# Side-chain replacements in a nanobody against a Chloroflexales MobA protein

## The covered surface and the starting nanobody

The nanobody covered a mixed patch of its target: a greasy, partly aromatic area built from helix and strand residues, with an acidic strand position at one edge and a proline-containing loop at the other. The target was molybdopterin-guanine dinucleotide biosynthesis protein A (MobA) from Chloroflexales, possibly only one domain of it. Structures and binding effects alike are a prediction model's reasonable guesses, and nothing here was measured.

Target sequence: MFARVQSVEPSDGQRVRVVFTTGEEREIDLSPYIATGPIFALVRTDPAFFRTVFVDGGTVAWPNGADIDPDVLYHGRTPPWAEATLYTEESRSR

Starting nanobody sequence: DVQLQASGGGSVQAGGSLRLSCVASQNFSDFSITGWYRQVPGSQRERVALIWKDSLFYAGSVEGRFTISRDNAKNSIYLQMNNLKPEDSAVYYCRALDTSDYWGQGTQVTVSS

Predicted structure:
Amino acid sequence: MFARVQSVEPSDGQRVRVVFTTGEEREIDLSPYIATGPIFALVRTDPAFFRTVFVDGGTVAWPNGADIDPDVLYHGRTPPWAEATLYTEESRSR
Amino acid sequence: DVQLQASGGGSVQAGGSLRLSCVASQNFSDFSITGWYRQVPGSQRERVALIWKDSLFYAGSVEGRFTISRDNAKNSIYLQMNNLKPEDSAVYYCRALDTSDYWGQGTQVTVSS
């Protein structure tokens, strides 16, 4: 299945409320997805910047070009660009 | 309701310059995110340059060549495009985002090699 984001609203902390094009609505903790990587530095360290999150081409995005693949959010998968960095972390649970 | 009107597109040779304008029916400072996107046929619109508060953000492919600016007195944002390349050819759209998402109609930029 190929999921895209229809709307995104910032919630408490580093959480967002997303509506997918499937009609499904979820509140998702983004902290695992923004924890590493230089492009996410401002997103994770500046709460006002985190709250600028918006839908860009069906993705969850920020003005500096940081984005999260909606299919990753929909299925809870590790982002492809983060796999080498996060692979040794043992931090994810299912 | 917000209306955005983009203009200033045209044809230039590689290395040339163009200045795009986008006029809004209300002040651009009322929006949290404003800026420019571009689209070639068959692709998604891609971010070119965005303004958030006093911060400017550029796509890597245009950084150093393009400059976004805002003139609140004229309810306008601009994109100064220098050292244009054939890969910059696209329809350019302005966007204004607050709780609602507004797009201009687009203006064609064509760069000949």

In the modelled starting complex, binder W52 in CDR2 lay against target A48, F49, T52 and P63. Binder F57, also in CDR2, covered F49, P63 and N64, while L50 met P63. From CDR1, I33 contacted F54 and P63. In CDR3, L97 rested on F54, and R95 contacted F54, hydrogen-bonded to the backbone of V55 and formed a salt bridge with D56. Framework residue Y37 packed against D56 and hydrogen-bonded to it. Each mutant below is compared with the parent sequence, meaning the best design up to that point.

## L50I and W52Y

Two CDR2 replacements were made together. Binder L50 had touched target P63; W52 had covered A48, F49, T52 and P63. The pair was predicted to impair binding to the target severely, and the parent sequence was kept. Neither new side chain could be placed reliably. Tyrosine is smaller and more polar than tryptophan, which may have weakened the greasy contact, but the two effects cannot be separated.

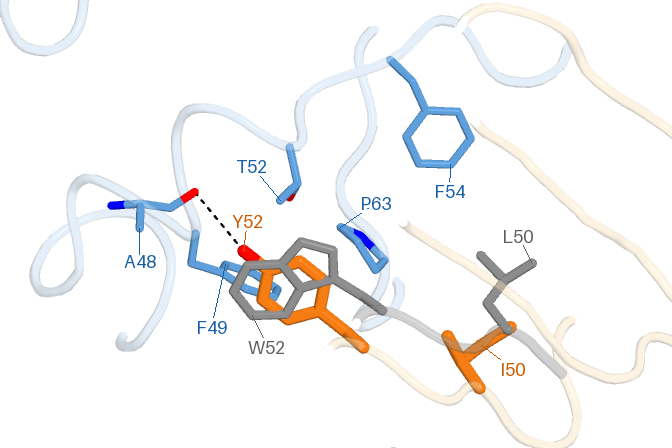
L50I and W52Y near target residues A48, F49, T52, F54 and P63, with the old side chains in gray, the new ones in orange and the target in blue. Each close-up shows one of several predicted models, with close polar atoms joined by dashes; some don't hold up in repeat predictions, and the text doesn't count them.

## W52S and R95M

This mutant changed W52, with its contacts to target A48, F49, T52 and P63, and R95, which touched F54, bonded to the V55 backbone and paired with D56. The double replacement was modelled as a much looser binder of the target, so it was not carried forward. The model offered no dependable position for S52 or M95. Serine lacks tryptophan's broad hydrophobic surface and methionine lacks arginine's charge; either loss could have contributed.

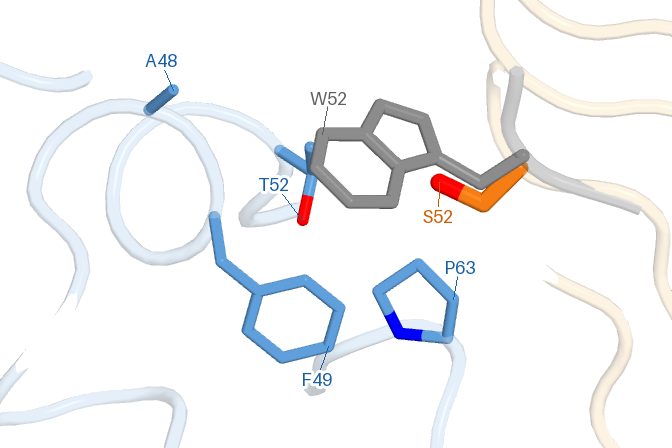
W52S laid onto the parent pose, beside target residues A48, F49, T52 and P63.

## W52L and L97V

Here W52, spread over target A48, F49, T52 and P63, became leucine, and L97, which rested on F54, became valine. In predicted binding, the advantage went to the parent sequence by a wide margin, and it was retained. Neither replacement had a trustworthy placement. Both new residues are hydrophobic but smaller, so lost contact area is a plausible cause, though its source could be either position.

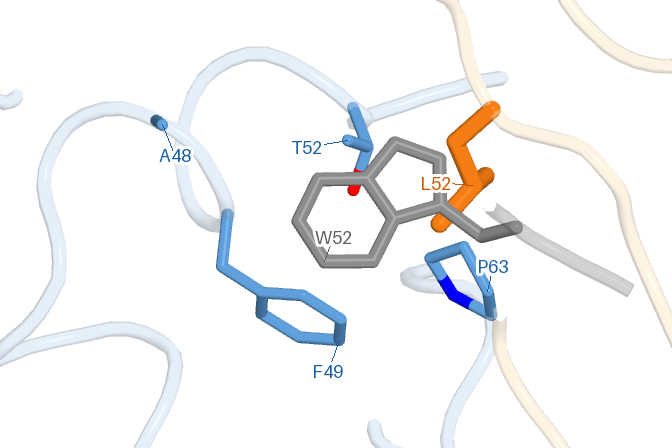
W52L beside target residues A48, F49, T52 and P63.

## L50M

A single replacement was made at binder position 50, where leucine had packed against target P63. With L50M, predicted binding came out stronger than for the parent sequence, and M50 was carried forward. Methionine still packed against P63. Its longer, flexible hydrophobic side chain may have suited this spot better, but the listed contact was the same before and after, so the gain is only partly explained.

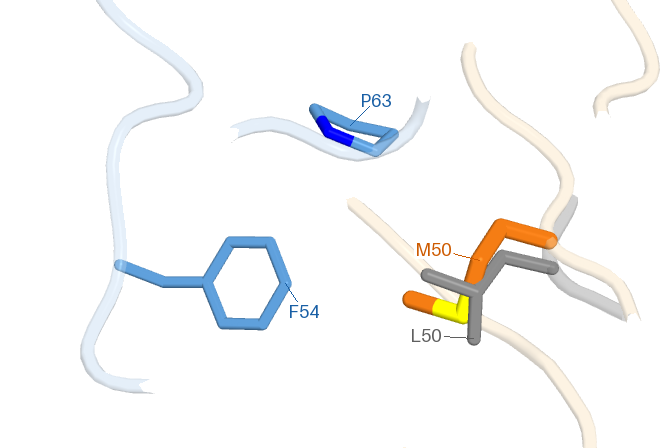
L50M beside target residues F54 and P63.

## S32N and S100G

The next mutant joined a CDR1 replacement to one in CDR3. Binder S32 had made only marginal contact with target T52, and S100 had no steady contact with the target. For the pair, the computed effect on binding was favorable, and N32 and G100 both entered the parent sequence. N32 still only grazed T52, and G100 remained without a steady partner. The contacts do not account for the improvement, nor do they show which replacement mattered.

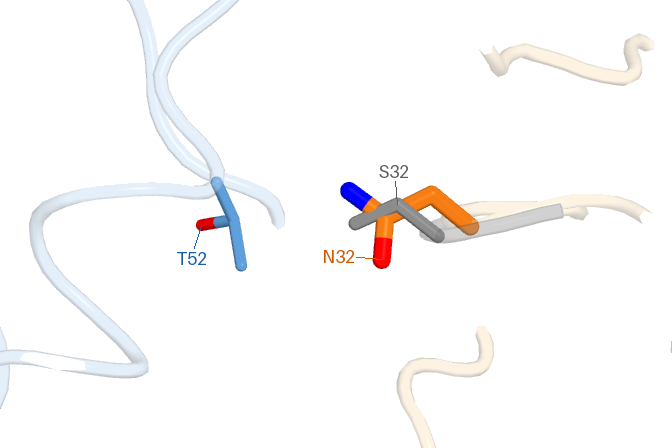
S32N beside target residue T52.

## I33V and R95K

In the updated parent, binder I33 packed against target T52, F54 and P63. R95 kept its contact with F54, its hydrogen bond to the V55 backbone and its salt bridge with D56. Replacing both appeared, in the model, to impair binding to the target, and the parent sequence stayed in place. V33 retained T52 and P63 but lost F54; K95 came only loosely near F54 and V55. A hydrogen bond from binder R47 to the N64 backbone also disappeared. Lysine kept the positive charge but not arginine's modelled polar contacts, a likely part of the loss.

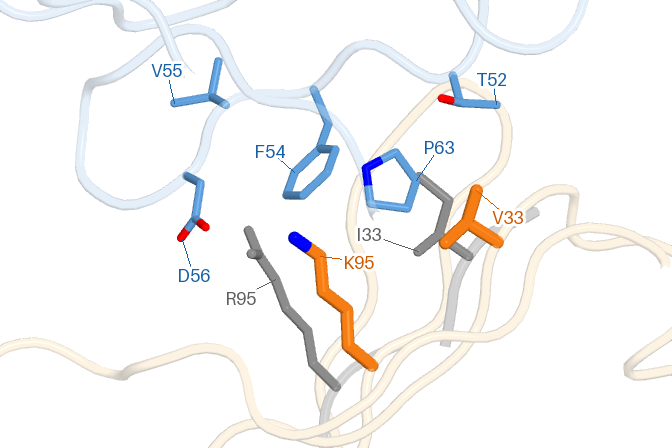
I33V and R95K near target residues T52, F54, V55, D56 and P63.

## R95N

R95 was then replaced alone. In the parent it touched target F54, hydrogen-bonded to the V55 backbone and formed a salt bridge with D56. R95N was predicted to yield a far looser binder of the target and was set aside. N95 had no dependable placement. Asparagine is polar but shorter and uncharged, so it could not replace the salt bridge, which probably contributed to the deficit.

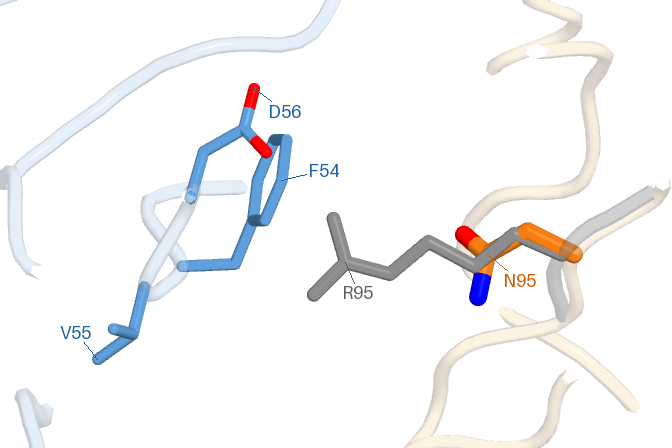
R95N laid onto the parent pose, beside target residues F54, V55 and D56.

## W52D and F57I

Two large aromatic residues in CDR2 were replaced together. W52 now packed against target A48, F49 and T52, while F57 covered L42, F49, P63 and N64. The predicted binding comparison gave a large advantage to the parent sequence, which remained unchanged. Neither D52 nor I57 was placed with confidence. A charged aspartate is poorly matched to a largely hydrophobic surface, and isoleucine lacks an aromatic ring; the individual contributions remain unknown.

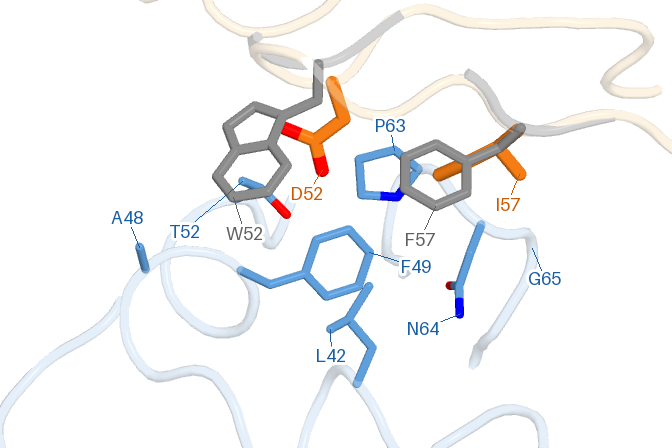
W52D and F57I laid onto the parent pose, near target residues L42, A48, F49, T52, P63, N64 and G65.

## F57H and R95L

Binder F57 had packed against target L42, F49, P63 and N64. R95 had supplied the F54 contact, the hydrogen bond to the V55 backbone and the D56 salt bridge. With both replaced, computed binding came out much weaker than for the parent sequence, and neither change was kept. The positions of H57 and L95 were unreliable. Histidine is more polar than phenylalanine, and leucine cannot pair with an acid, so both replacements may have cost something.

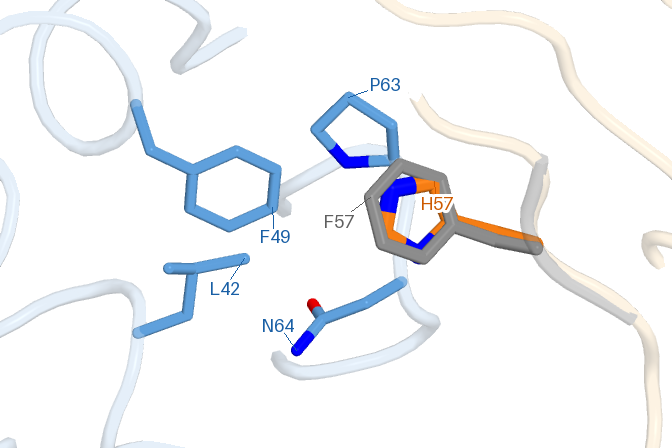
F57H laid onto the parent pose, beside target residues L42, F49, P63 and N64.

## K53R and D54E

These neighboring CDR2 replacements preserved the charge at each site. Binder K53 had only brushed target A48, and D54 had no steady contact with the target. The pair's modelled effect on binding was favorable, so R53 and E54 joined the parent sequence. R53 still only brushed A48, E54 gained no steady contact, and the hydrogen bond from binder R47 to the N64 backbone was lost. The contacts leave the gain unexplained, and the pair was not split.

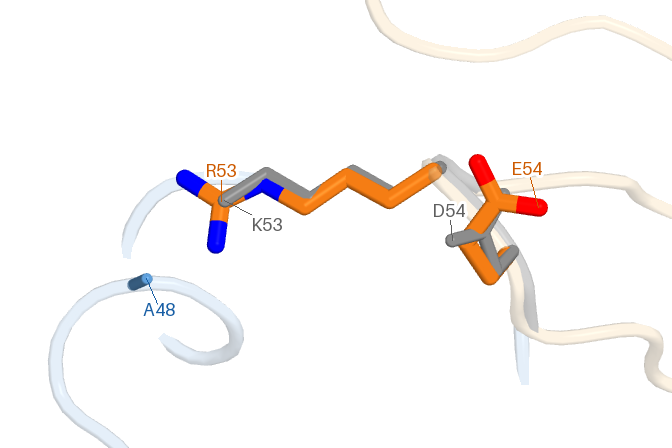
K53R and D54E near target residue A48.

## R95F

A single CDR3 replacement put phenylalanine where R95 had touched target F54, bonded to the V55 backbone and paired with D56. In the prediction, R95F appeared to impair binding to the target strongly, and R95 was retained. F95 could not be placed confidently. An aromatic ring might be expected to suit F54, but it cannot supply the positive charge that faced D56, which is a probable reason for the loss.

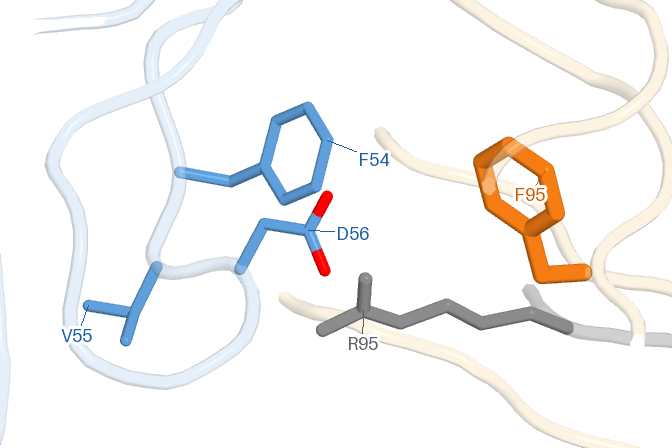
R95F beside target residues F54, V55 and D56.

## L97Y

At binder position 97, leucine had packed against target F54. L97Y was predicted to yield a much looser binder of the target, and the parent sequence was kept. Y97 nevertheless still packed against F54, so the listed contact does not explain the drop. Tyrosine's greater bulk and its polar hydroxyl may have fitted less well, but this is a tentative inference.

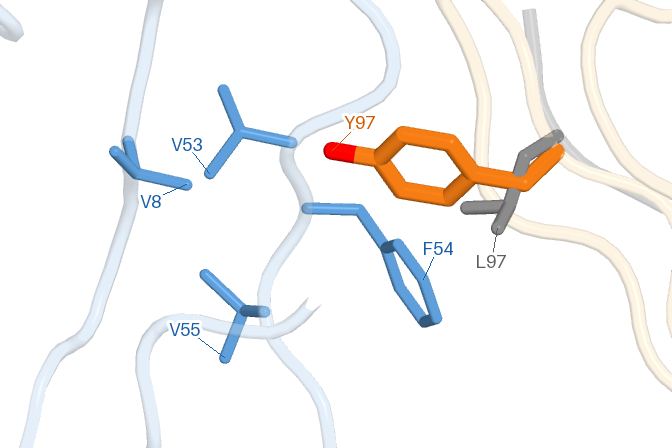
L97Y beside target residues V8, V53, F54 and V55.

## N32M and R95K

Binder N32 had lightly touched target R51 and T52, while R95 held its contact with F54, its bond to the V55 backbone and its salt bridge with D56. Predicted binding strongly favored the parent sequence over this pair, and both old residues stayed. M32 packed more firmly against T52, but K95 only skimmed F54. The modelled loss of arginine's polar contacts may have outweighed the added contact at T52, although the pair does not isolate either effect.

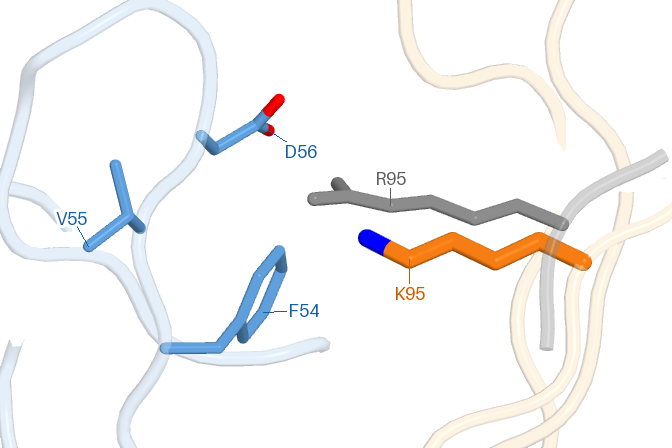
R95K beside target residues F54, V55 and D56.

## F57D

This mutant changed only F57, which had packed against target L42, F49, P63 and N64. With F57D, binding was predicted to come out far weaker than for the parent sequence, so phenylalanine remained. D57 had no reliable placement. Exchanging a hydrophobic ring for a small, negatively charged group probably removed the favorable match to L42, F49 and P63.

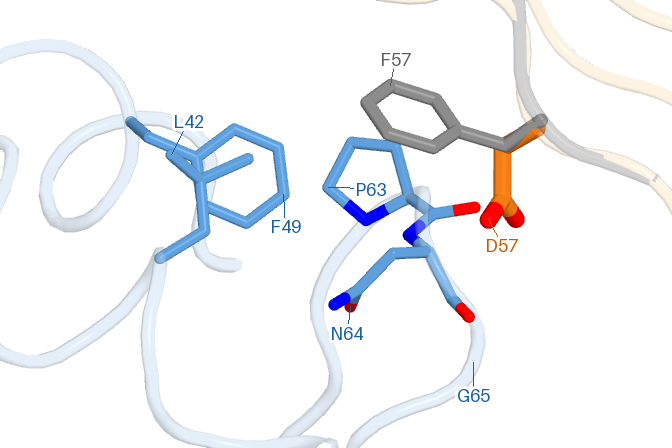
F57D laid onto the parent pose, near target residues L42, F49, P63, N64 and G65.

## N32A and W52Y

Binder N32, lightly touching target R51 and T52, was replaced along with W52, which packed against A48, F49 and T52. The computed effect on binding was strongly unfavorable, and the parent sequence was unchanged. Neither A32 nor Y52 had a dependable position. Tyrosine's smaller, more polar side chain may again have served the hydrophobic surface less well than tryptophan, but the contribution of N32A is unresolved.

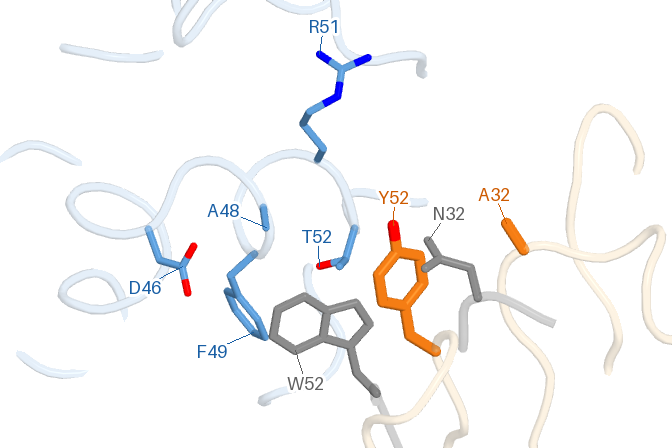
N32A and W52Y near target residues D46, A48, F49, R51 and T52.

## I33W and R95I

I33 had packed against target T52, F54 and P63, and R95 had touched F54, bonded to the V55 backbone and paired with D56. Replacing both appeared in the model to impair binding to the target severely, and neither was carried forward. W33 and I95 were not placed with confidence. Isoleucine at 95 carries no charge to pair with D56, while tryptophan at 33 is much bulkier; the damage cannot be assigned to one of them.

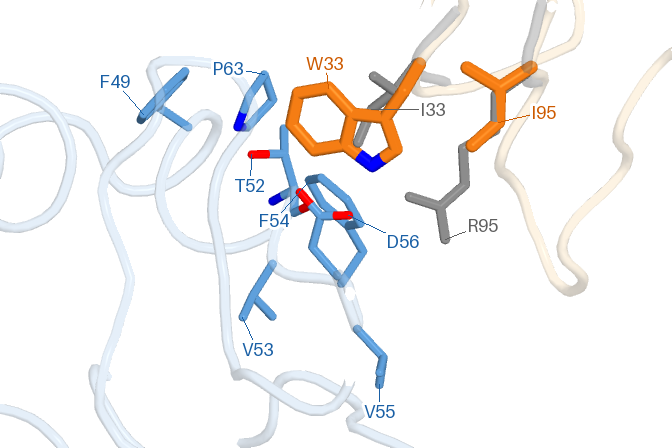
I33W and R95I laid onto the parent pose, near target residues F49, T52, V53, F54, V55, D56 and P63.

## F57Y

Tyrosine replaced F57 alone, at a site where phenylalanine had covered target L42, F49, P63 and N64. F57Y was modelled as a looser binder of the target, and the parent sequence stood. Y57 kept its contacts with F49, P63 and N64 but lost L42. The added hydroxyl makes the ring more polar, which may have suited this hydrophobic site less well.

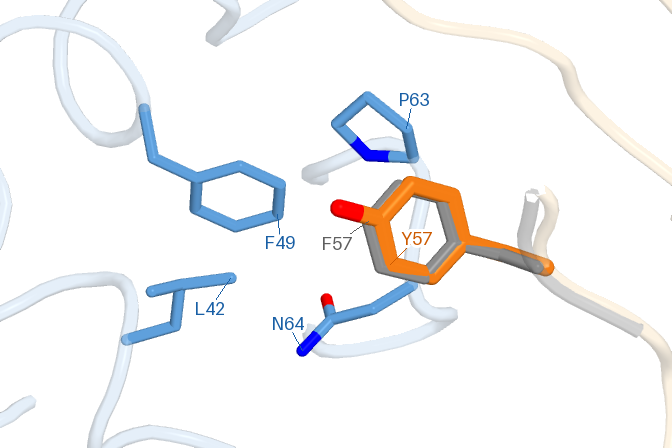
F57Y beside target residues L42, F49, P63 and N64.

## F57W and R95G

F57, with its contacts to target L42, F49, P63 and N64, became tryptophan, while R95, with its F54, V55 and D56 contacts, became glycine. The predicted binding comparison went heavily to the parent sequence, which was retained. Neither W57 nor G95 had a trustworthy placement. Glycine removed the whole arginine side chain, a likely source of loss, but the larger ring at 57 may also have fitted poorly.

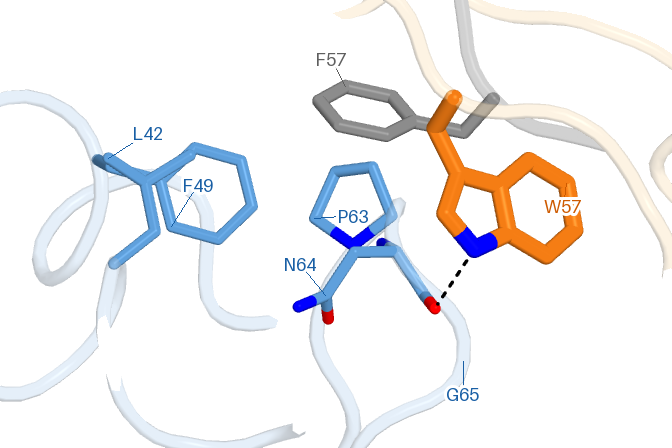
F57W near target residues L42, F49, P63, N64 and G65.

## R95Y

Tyrosine replaced R95 alone, in place of the side chain that packed against target F54, hydrogen-bonded to the V55 backbone and formed a salt bridge with D56. With R95Y, computed binding came out far weaker than for the parent sequence, and arginine stayed. Y95 only lightly touched F54. Its hydroxyl is polar but carries no positive charge, so the loss of the salt bridge is a reasonable partial explanation.

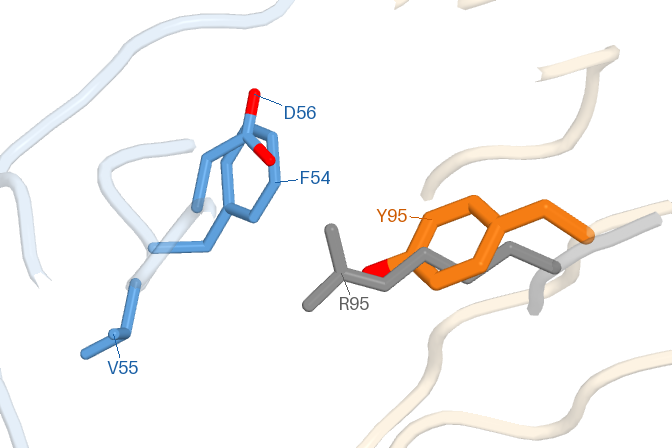
R95Y beside target residues F54, V55 and D56.

## The best design

The best design was the parent sequence left after these comparisons. It carried S32N, L50M, K53R, D54E and S100G, and its binding was predicted to be far stronger than that of the starting nanobody.

Final nanobody sequence: DVQLQASGGGSVQAGGSLRLSCVASQNFSDFNITGWYRQVPGSQRERVAMIWRESLFYAGSVEGRFTISRDNAKNSIYLQMNNLKPEDSAVYYCRALDTGDYWGQGTQVTVSS

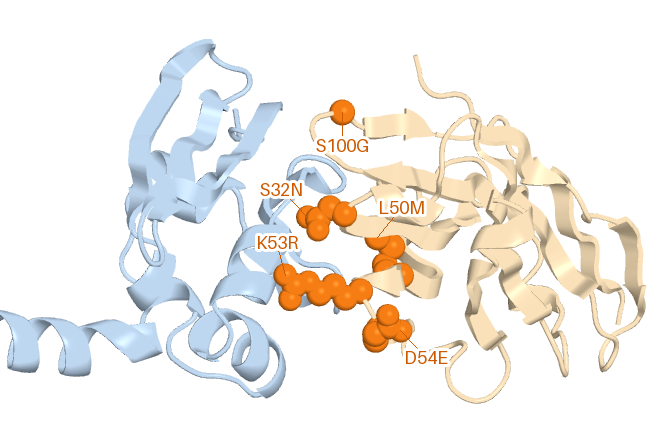
The whole final complex, with the target in pale blue, the binder in pale orange and the side chains that differ from the start shown as orange spheres.

## What this target wants from a binder

The predictions favor a binder that joins a hydrophobic CDR2 surface to a precisely matched positive charge in CDR3. Binder R95 is the clearest requirement. Asparagine, phenylalanine and tyrosine each failed there alone in the model, and every pair that removed arginine also fared worse. Lysine appeared only in such pairs, but its results suggest that positive charge by itself is not enough to replace the contacts with target F54, V55 and D56.

Binder F57 should remain a phenylalanine facing target L42, F49, P63 and N64. Aspartate was predicted to be highly damaging and even tyrosine was unfavorable; isoleucine, histidine and tryptophan were tested only beside other changes. Tryptophan at binder position 52 also looks valuable against target A48, F49 and T52, but every replacement there came with a second one, so the evidence is less direct.

At binder position 50, methionine is favored over leucine beside target P63. L97 is best kept against F54, since tyrosine was strongly disfavored there despite keeping that contact. I33 is a sensible hydrophobic choice near T52, F54 and P63, though its replacements were never separated from changes at R95. Y37, never varied, contributes modelled contacts with D56.

The pairs S32N with S100G and K53R with D54E are worth keeping as pairs, because their predicted gains were neither divided nor explained by contacts. The main things to avoid are losing the arginine opposite D56 and placing acidic or otherwise poorly matched side chains in the hydrophobic CDR2 contact.